# A minibinder for a DUF2218 protein, residue by residue

A histidine sits among arginines and aromatic side chains on a helical face of the target, a DUF2218 domain-containing protein from Tessaracoccus. Every structure and every effect on binding described here is predicted by computation, not measured.

Target sequence: MNLGDPNSLSSVASVTTERPGRYGKQLVSHMSRRWGGDWSADTESGWIQLGETGRAEITAETDTLVMQVFAPDAETITRLEGAVGRHLVRFGAKDELTVAWTRDDDIPGTQQRWDDPEPEHDREHRPGGPSVS

Starting binder, 87 residues: MSLEEKIKNKLSGEELEKLILNAAEVAYRKYGLENVADEFLKKFLELMKDFLENIEEVTLEQLIKIIKGEADDFAEFYRKKKKEKAQ

The two are predicted to dock like this:
């Protein structure tokens, strides 16, 4: 029986791009510096360890970068969607990449965009006037 | 193309370094890493050198935003990793 499977949830994003292998390699190389990972040029695919319980699998296909994350619960998978998507859209800012995740449990996934705001840093620092940009 | 050439029309190398170091300081203070600031800064600079060699031309506003986001994410990771090694 599969009760208590620590990677019971998954989410997938397919990102249209003319350069899926380039972005896949960049993403895996960058994020693997943390908990580990590897990119294979022969298969144009790789994986990223995301903390103790999470994982991503990254595959370059024709005109599409396919990214899948795995996590044991809804809160964790949402955070992993964000981490992977956020880093991809930073690399792909010139191409204005966007990422939309589809979960395997019918709950809507998150989205990340090249123009997403940074989380506002502070309760201790507020601009004096309205922002106009 | 070198990092300086990719952003030459936007920032000098000195200005870029100051931006990176400032973002790193905000991040390591936010995550309580002052006691390891030198090690953090060294690793973050290595990370950003590799990242910026592979990023394509973006606006100055986007570059600033990216650097701040990278610093915050790396500091959060660094704090978590330090806690895991505190055994």
């Amino acid at each position: 029986m599969n009760l208590g499977d620590p990677n019971s949830l998954s989410s997938v994003a397919s990102v249209t791009t003319e350069r899926p292998g380039r972005y896949g390699k960049q993403l895996v190389s960058h994020m693997s510096r943390r908990w580990g990972g590897d990119w294979s040029a022969d298969t144009e695919s790789g994986w990223i360890q995301l903390g103790e319980t999470g994982r991503a699998e990254i595959t370059a296909e024709t005109d599409t970068l396919v990214m899948q994350v795995f996590a044991p619960d809804a809160e964790t998978i949402t955070r992993l969607e964000g981490a992977v998507g956020r880093h991809l859209v930073r690399f792909g800012a010139k191409d204005e990449l966007t990422v939309a995740w589809t979960r395997d449990d019918d709950i809507p996934g998150t989205q990340q965009r090249w123009d997403d705001p940074e989380p506002e840093h502070d309760r201790e620092h507020r601009p004096g006037g309205p922002s106009v940009s | 193309m070198s990092l300086e050439e990719k952003i030459k029309n936007k920032l000098s190398g000195e200005e870029l370094e100051k931006l990176i170091l400032n973002a790193a300081e905000v991040a390591y203070r936010k995550y309580g890493l002052e006691n390891v600031a030198d090690e953090f800064l060294k690793k973050f600079l290595e990370l950003m050198k590799d990242f910026l060699e592979n990023i394509e031309e973006v606006t100055l506003e986007q570059l600033i935003k990216i650097i701040k986001g990278e610093a915050d994410d790396f500091a959060e990771f660094y704090r978590k990793k330090k806690k895991e090694k505190a055994q």

Each candidate carries two replacements in the binder and is compared with the parent, the best design so far. Helix numbers refer to the binder.

## The surface around target H30 and R90

The first candidate, D50R in helix 3 with E70D in helix 4, scores far below the parent. Binder E70 hydrogen-bonds to target H30 and forms a salt bridge with R90, while D50 grazes R33. No reliable pose emerges, but aspartate may be too short for E70's job, and arginine may be repelled by R33.

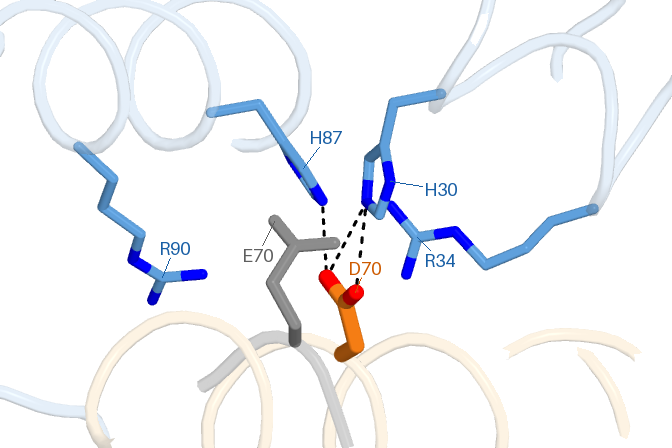
E70D beside target H30, R34, H87 and R90, with the old side chain gray, the new one orange and target residues blue. Each close-up shows one of several predicted models, with close polar atoms joined by dashes; the text follows the consensus of the predictions, so the two can differ.

F51W in helix 3 with D73E in helix 4 is predicted to be very damaging. The parent's F51 rests against target H30 and F91, and its D73 pairs with R86 and R90. Both replacements keep the chemistry but add size, which might upset a close fit, though the pose is too uncertain to tell.

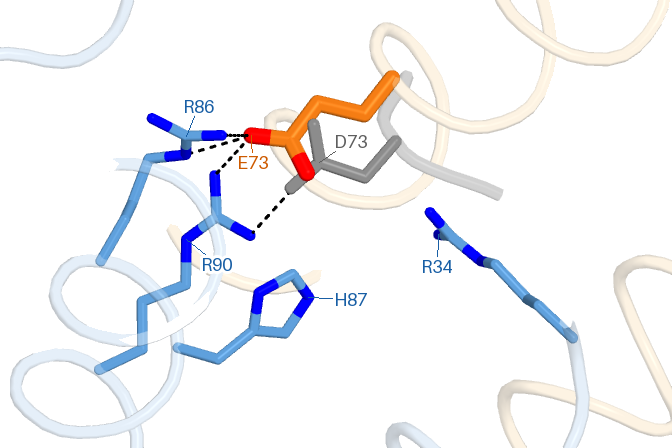
D73E near target R34, R86, H87 and R90.

Q62W and K65N, both in helix 4, are predicted to be tolerated, with no clear gain. Tryptophan turns a glancing contact with target A93 into packing. Asparagine loses the lysine's hydrogen bond to the target D116 backbone but still lies against E118, now joined by binder I66. These changes may offset each other, and the parent stays.

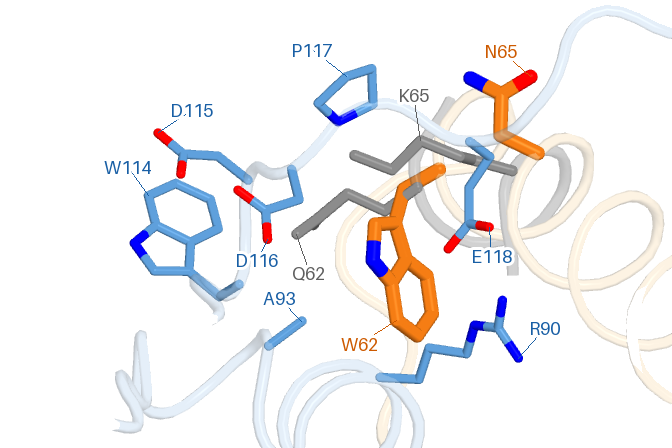
Q62W and K65N near target A93, W114, D116 and E118.

With F51I and E57Q in helix 3, predicted affinity is lower. Isoleucine keeps the contact with target H30 but loses F91, while position 57 only brushes K94 either way. Losing the aromatic ring is the likelier cause.

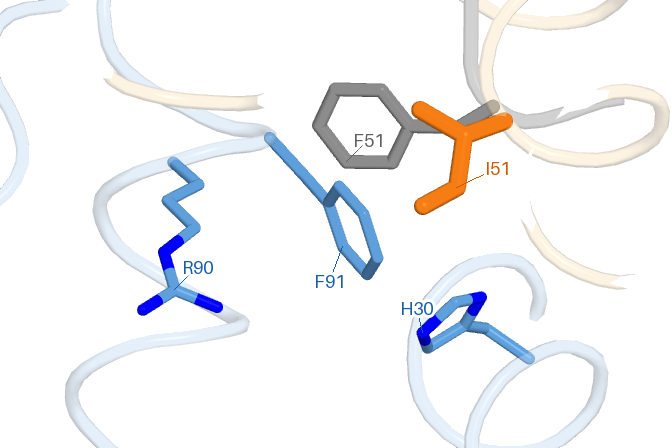
F51I beside target H30, R90 and F91.

Pairing I55E in helix 3 with F74D in helix 4 scores far below the parent. Binder I55 lightly touches target R90 and F91, and F74 skims R34. The candidate has no dependable pose. Charges in place of these hydrophobic side chains may disturb the binder's own packing, however attractive the nearby arginines seem.

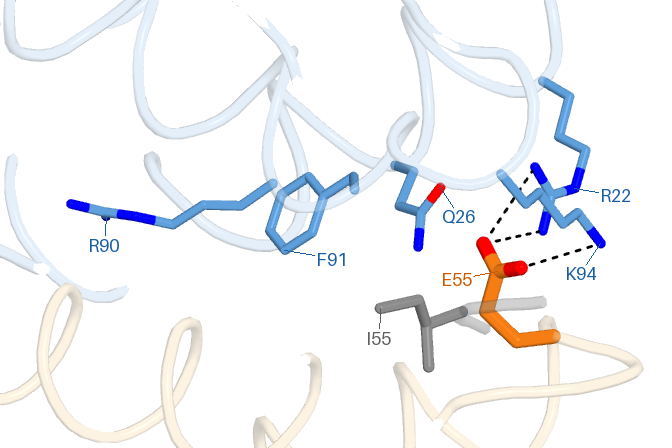
I55E near target R22, Q26, R90, F91 and K94.

K65R with E70W, both in helix 4, is predicted to be severely damaging. The model cannot place this binder with confidence. Arginine preserves the charge that K65 holds near target D116 and E118, whereas tryptophan cannot form E70's salt bridge to R90, making it the stronger suspect.

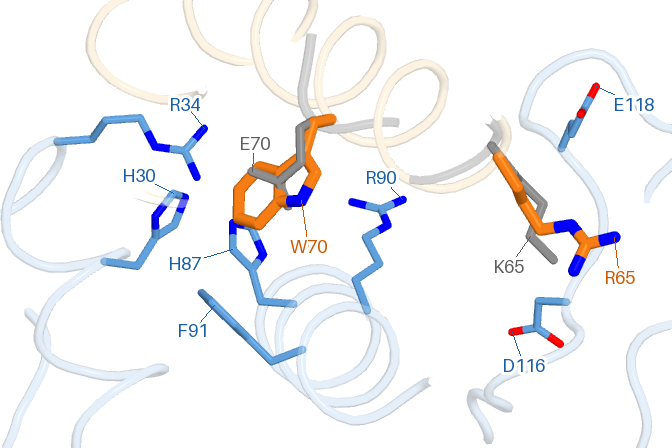
K65R and E70W with target H30, R90, D116 and E118.

## The flanks and center of the helical face

For E56V in helix 3 and F77M in helix 4, predicted affinity is much lower. Binder E56 forms a salt bridge with target R19, despite lying near the acidic D95, and F77 covers R34 and W35. Losing either the charge or the flat ring could matter, and there is no trustworthy pose to decide between them.

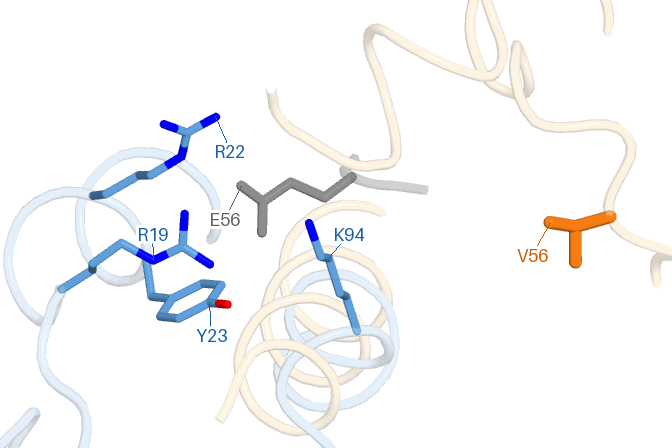
E56V, laid onto the parent's pose, near target R19, R22, Y23 and K94.

The next candidate combines E70W with E84D in helix 4 and scores far below the parent. Tryptophan lies against target H30, H87 and R90, but the glutamate's hydrogen bond and salt bridge are gone. Binder F51 also loses H30, D73 loses H87 and K81 loses R34. New bonds from binder D50 to H30 and R33 do not rescue it, nor does moving the acid at 84 away from target E52. Bulk at 70 appears to be a poor substitute for polar pairing.

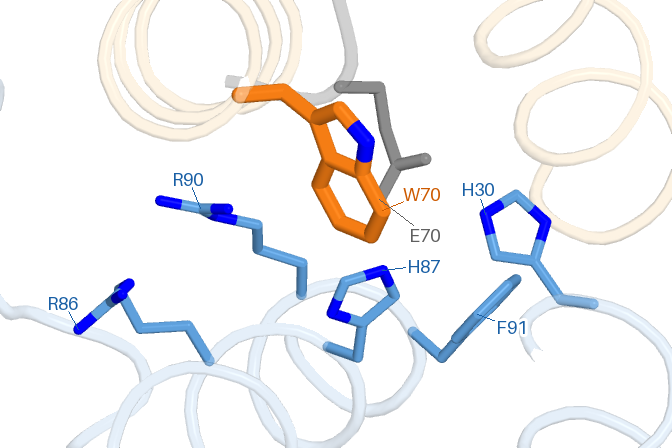
E70W among target H30, R86, H87, R90 and F91.

F51Q in helix 3 with K80Q in helix 4 is predicted to be damaging. Glutamine at 51 still reaches target H30 and F91, position 80 stays clear of the target, and binder E70 even gains a salt bridge to R34. The contacts alone do not explain the drop, but an amide may suit these rings less well than phenylalanine does.

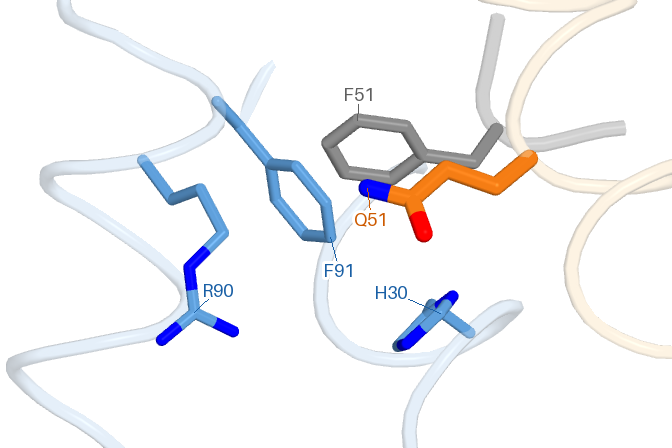
F51Q beside target H30, R90 and F91.

Predicted affinity is far lower with E56Q in helix 3 and D73S in helix 4. No convincing pose remains. Each replacement removes an acid that pairs with target arginine, R19 for E56 and both R86 and R90 for D73, so lost charge complementarity is a plausible reason.

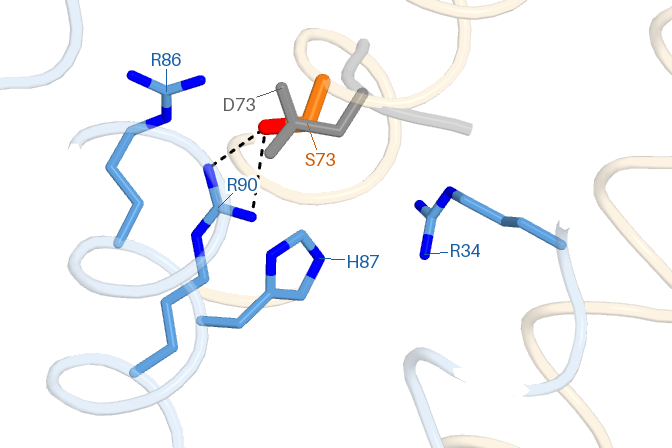
D73S near target R34, R86, H87 and R90.

## The rim near the target's acidic tail

K65Y with K80G, both in helix 4, scores below the parent. Tyrosine only grazes target D116 and E118, binder D72 approaches the like-charged E120, and K81 loses its hydrogen bond to R34. Since K65N gives up the D116 bond without evident harm, that loss alone is an unlikely explanation. Glycine may also weaken the helix.

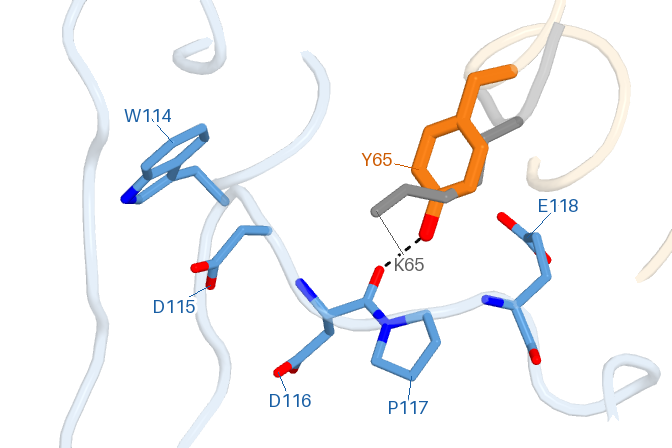
K65Y alongside target W114, D116, P117 and E118.

V26L in helix 2 with K81L in helix 4 is predicted to be tolerated, leaving the parent in place. Position 26 loosens its contact with target H121, and position 81 gives up its hydrogen bond to the R34 backbone. Neither peripheral contact seems essential.

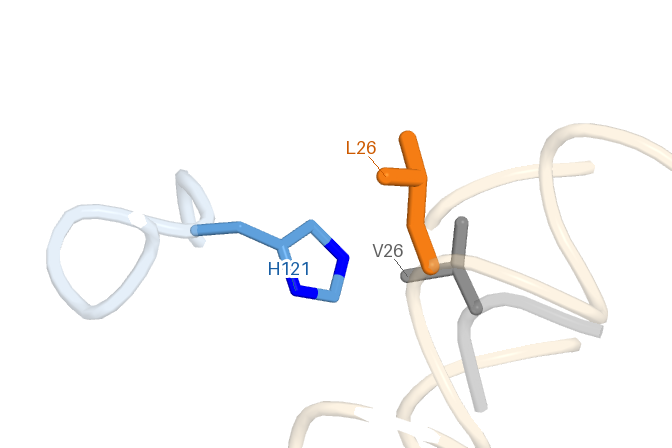
V26L next to target H121.

## Helix 3 and the neighboring face of helix 4

N54L in helix 3 with F77W in helix 4 is predicted to be advantageous. Leucine retains the backbone hydrogen bond to target Q26 and shifts its packing from Q26 to H30 and F91. Tryptophan offers a broader ring to R34 and W35. Binder D50 gains a salt bridge to R33, E70 settles against H30 and F74 against R34, while the K65 contact with E118 and the K81 bond to R34 lapse. Better nonpolar coverage may explain the gain, though the credit cannot be divided. Both replacements enter the new parent.

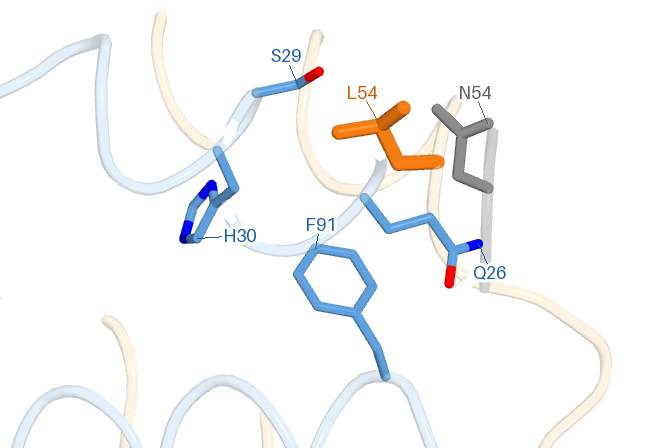
N54L beside target Q26, S29, H30 and F91.

V26T in helix 2 with E56L in helix 3 scores far below this parent and yields no reliable pose. Binder V26 now hardly reaches target H121, whereas E56 forms salt bridges with R19 and R22. Every candidate lacking this acid fares badly, which suggests that its charge matters, although it is never replaced alone.

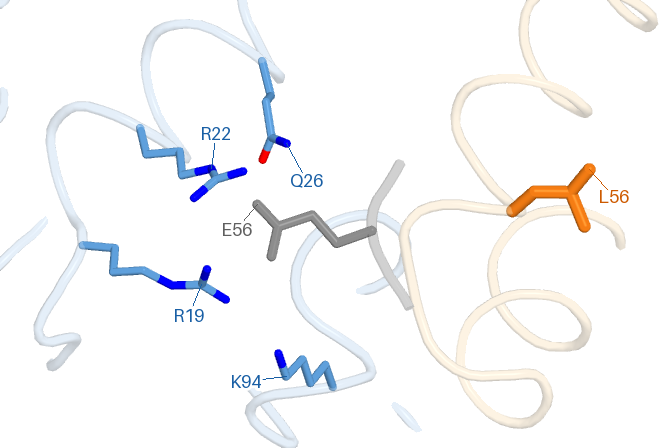
E56L, laid onto the parent's pose, near target R19, R22, Q26 and K94.

With K43E and L52K in helix 3, predicted affinity is higher. Neither position makes steady contact with the target before or after, so the effect seems indirect. The pose shifts: binder D50 now packs against and hydrogen-bonds to target H30, and E57 takes over from E56 in pairing with R22. Binder L47 leaves R33, and L54 loses its bond to Q26. This candidate becomes the parent.

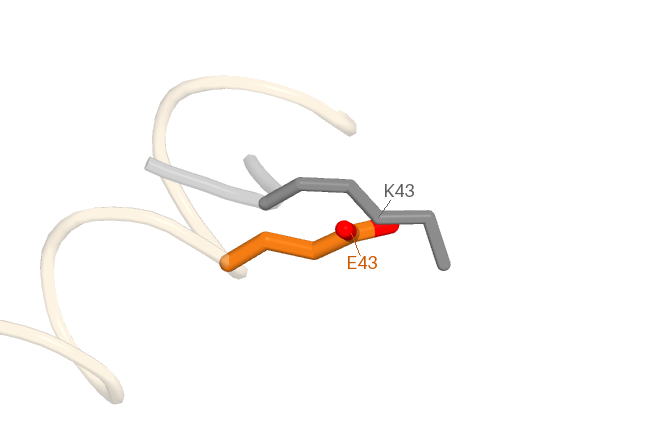
K43E, with no target residue close enough to draw.

D50S with F51L, both in helix 3, is predicted to be damaging. Serine loses the aspartate's hydrogen bond to target H30 and salt bridge to R33, scarcely touching either. Leucine still meets H30 and F91, and binder E57 gains contact with K94. The missing acid is the visible loss, but the missing ring may contribute too.

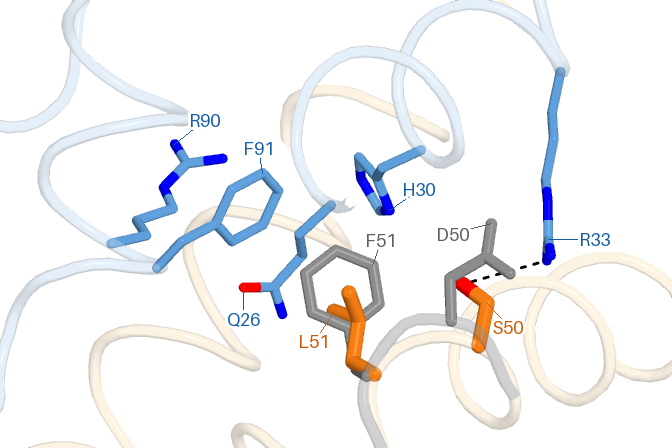
D50S and F51L near target H30, R33 and F91.

E70H with F74W in helix 4 scores far below the parent, with no credible pose. Histidine lacks the negative charge with which E70 binds target R90, and tryptophan may crowd the spot where F74 lies against R34.

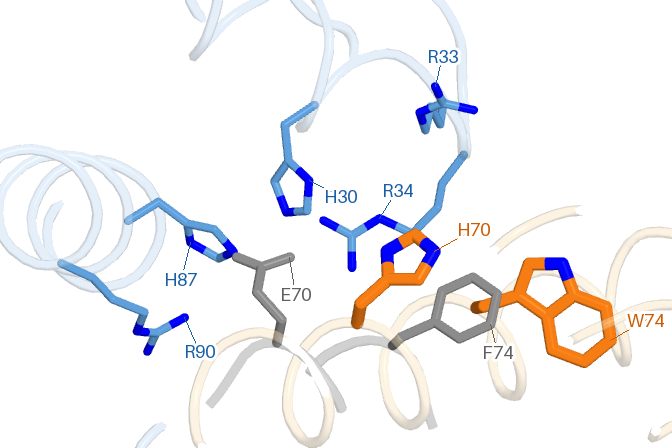
E70H and F74W among target H30, R33, R34, H87 and R90.

For D50Q in helix 3 and V58R in the following loop, predicted affinity is much lower. Glutamine cannot keep the salt bridge to target R33, and arginine adds positive charge where valine just touches A93 and K94. Either could be responsible, as the pose is unresolved.

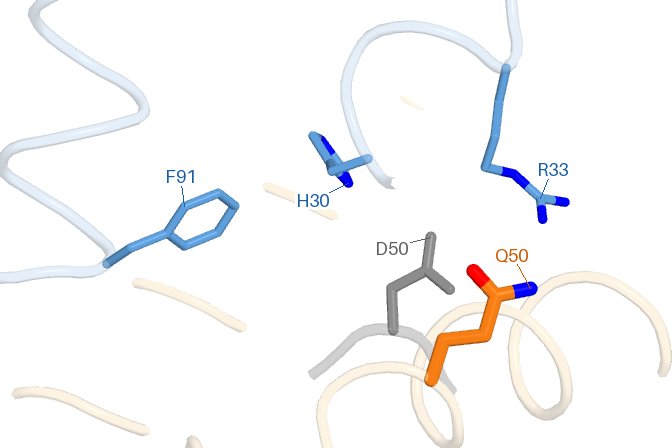
D50Q beside target H30, R33 and F91.

## The whole interface

The best design carries K43E, L52K, N54L and F77W. It scores far above the starting binder, and its interface is predicted with confidence.

Final sequence: MSLEEKIKNKLSGEELEKLILNAAEVAYRKYGLENVADEFLKEFLELMKDFKELIEEVTLEQLIKIIKGEADDFAEWYRKKKKEKAQ

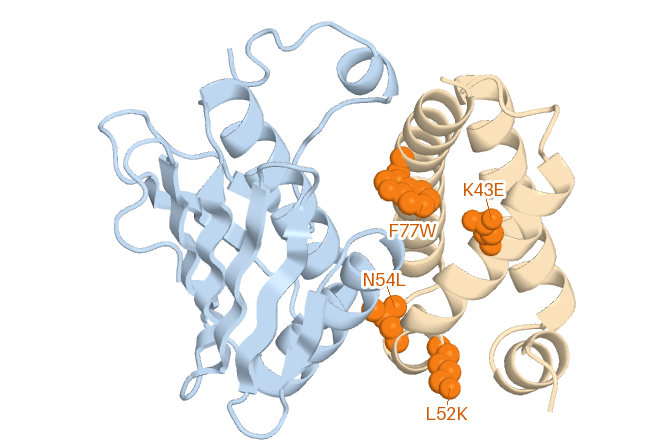
The final complex, with the target pale blue, the binder pale orange and side chains that differ from the start as orange spheres.

The predictions favor acids placed precisely against the target's arginines and histidines: binder D50 at H30 and R33, E70 at H30 and R90, and D73 at R86 and R90. Binder E57 pairs with target R22, and E56 seems worth keeping although it has no steady contact in the final pose.

Around these charges, the predictions favor aromatic and aliphatic packing: binder F51 against target H30 and F91, L54 against F91, F74 against R34, and W77 over R34 and W35. Binder Q62, K65 and I66 meet target W114, but this rim accepts some variation, as does position 81.

Because replacements come in pairs, the warnings are inferences. They argue against neutralizing or resizing the central acids, swapping out F51, charging positions 55 and 74, and placing arginine opposite the target's basic residues.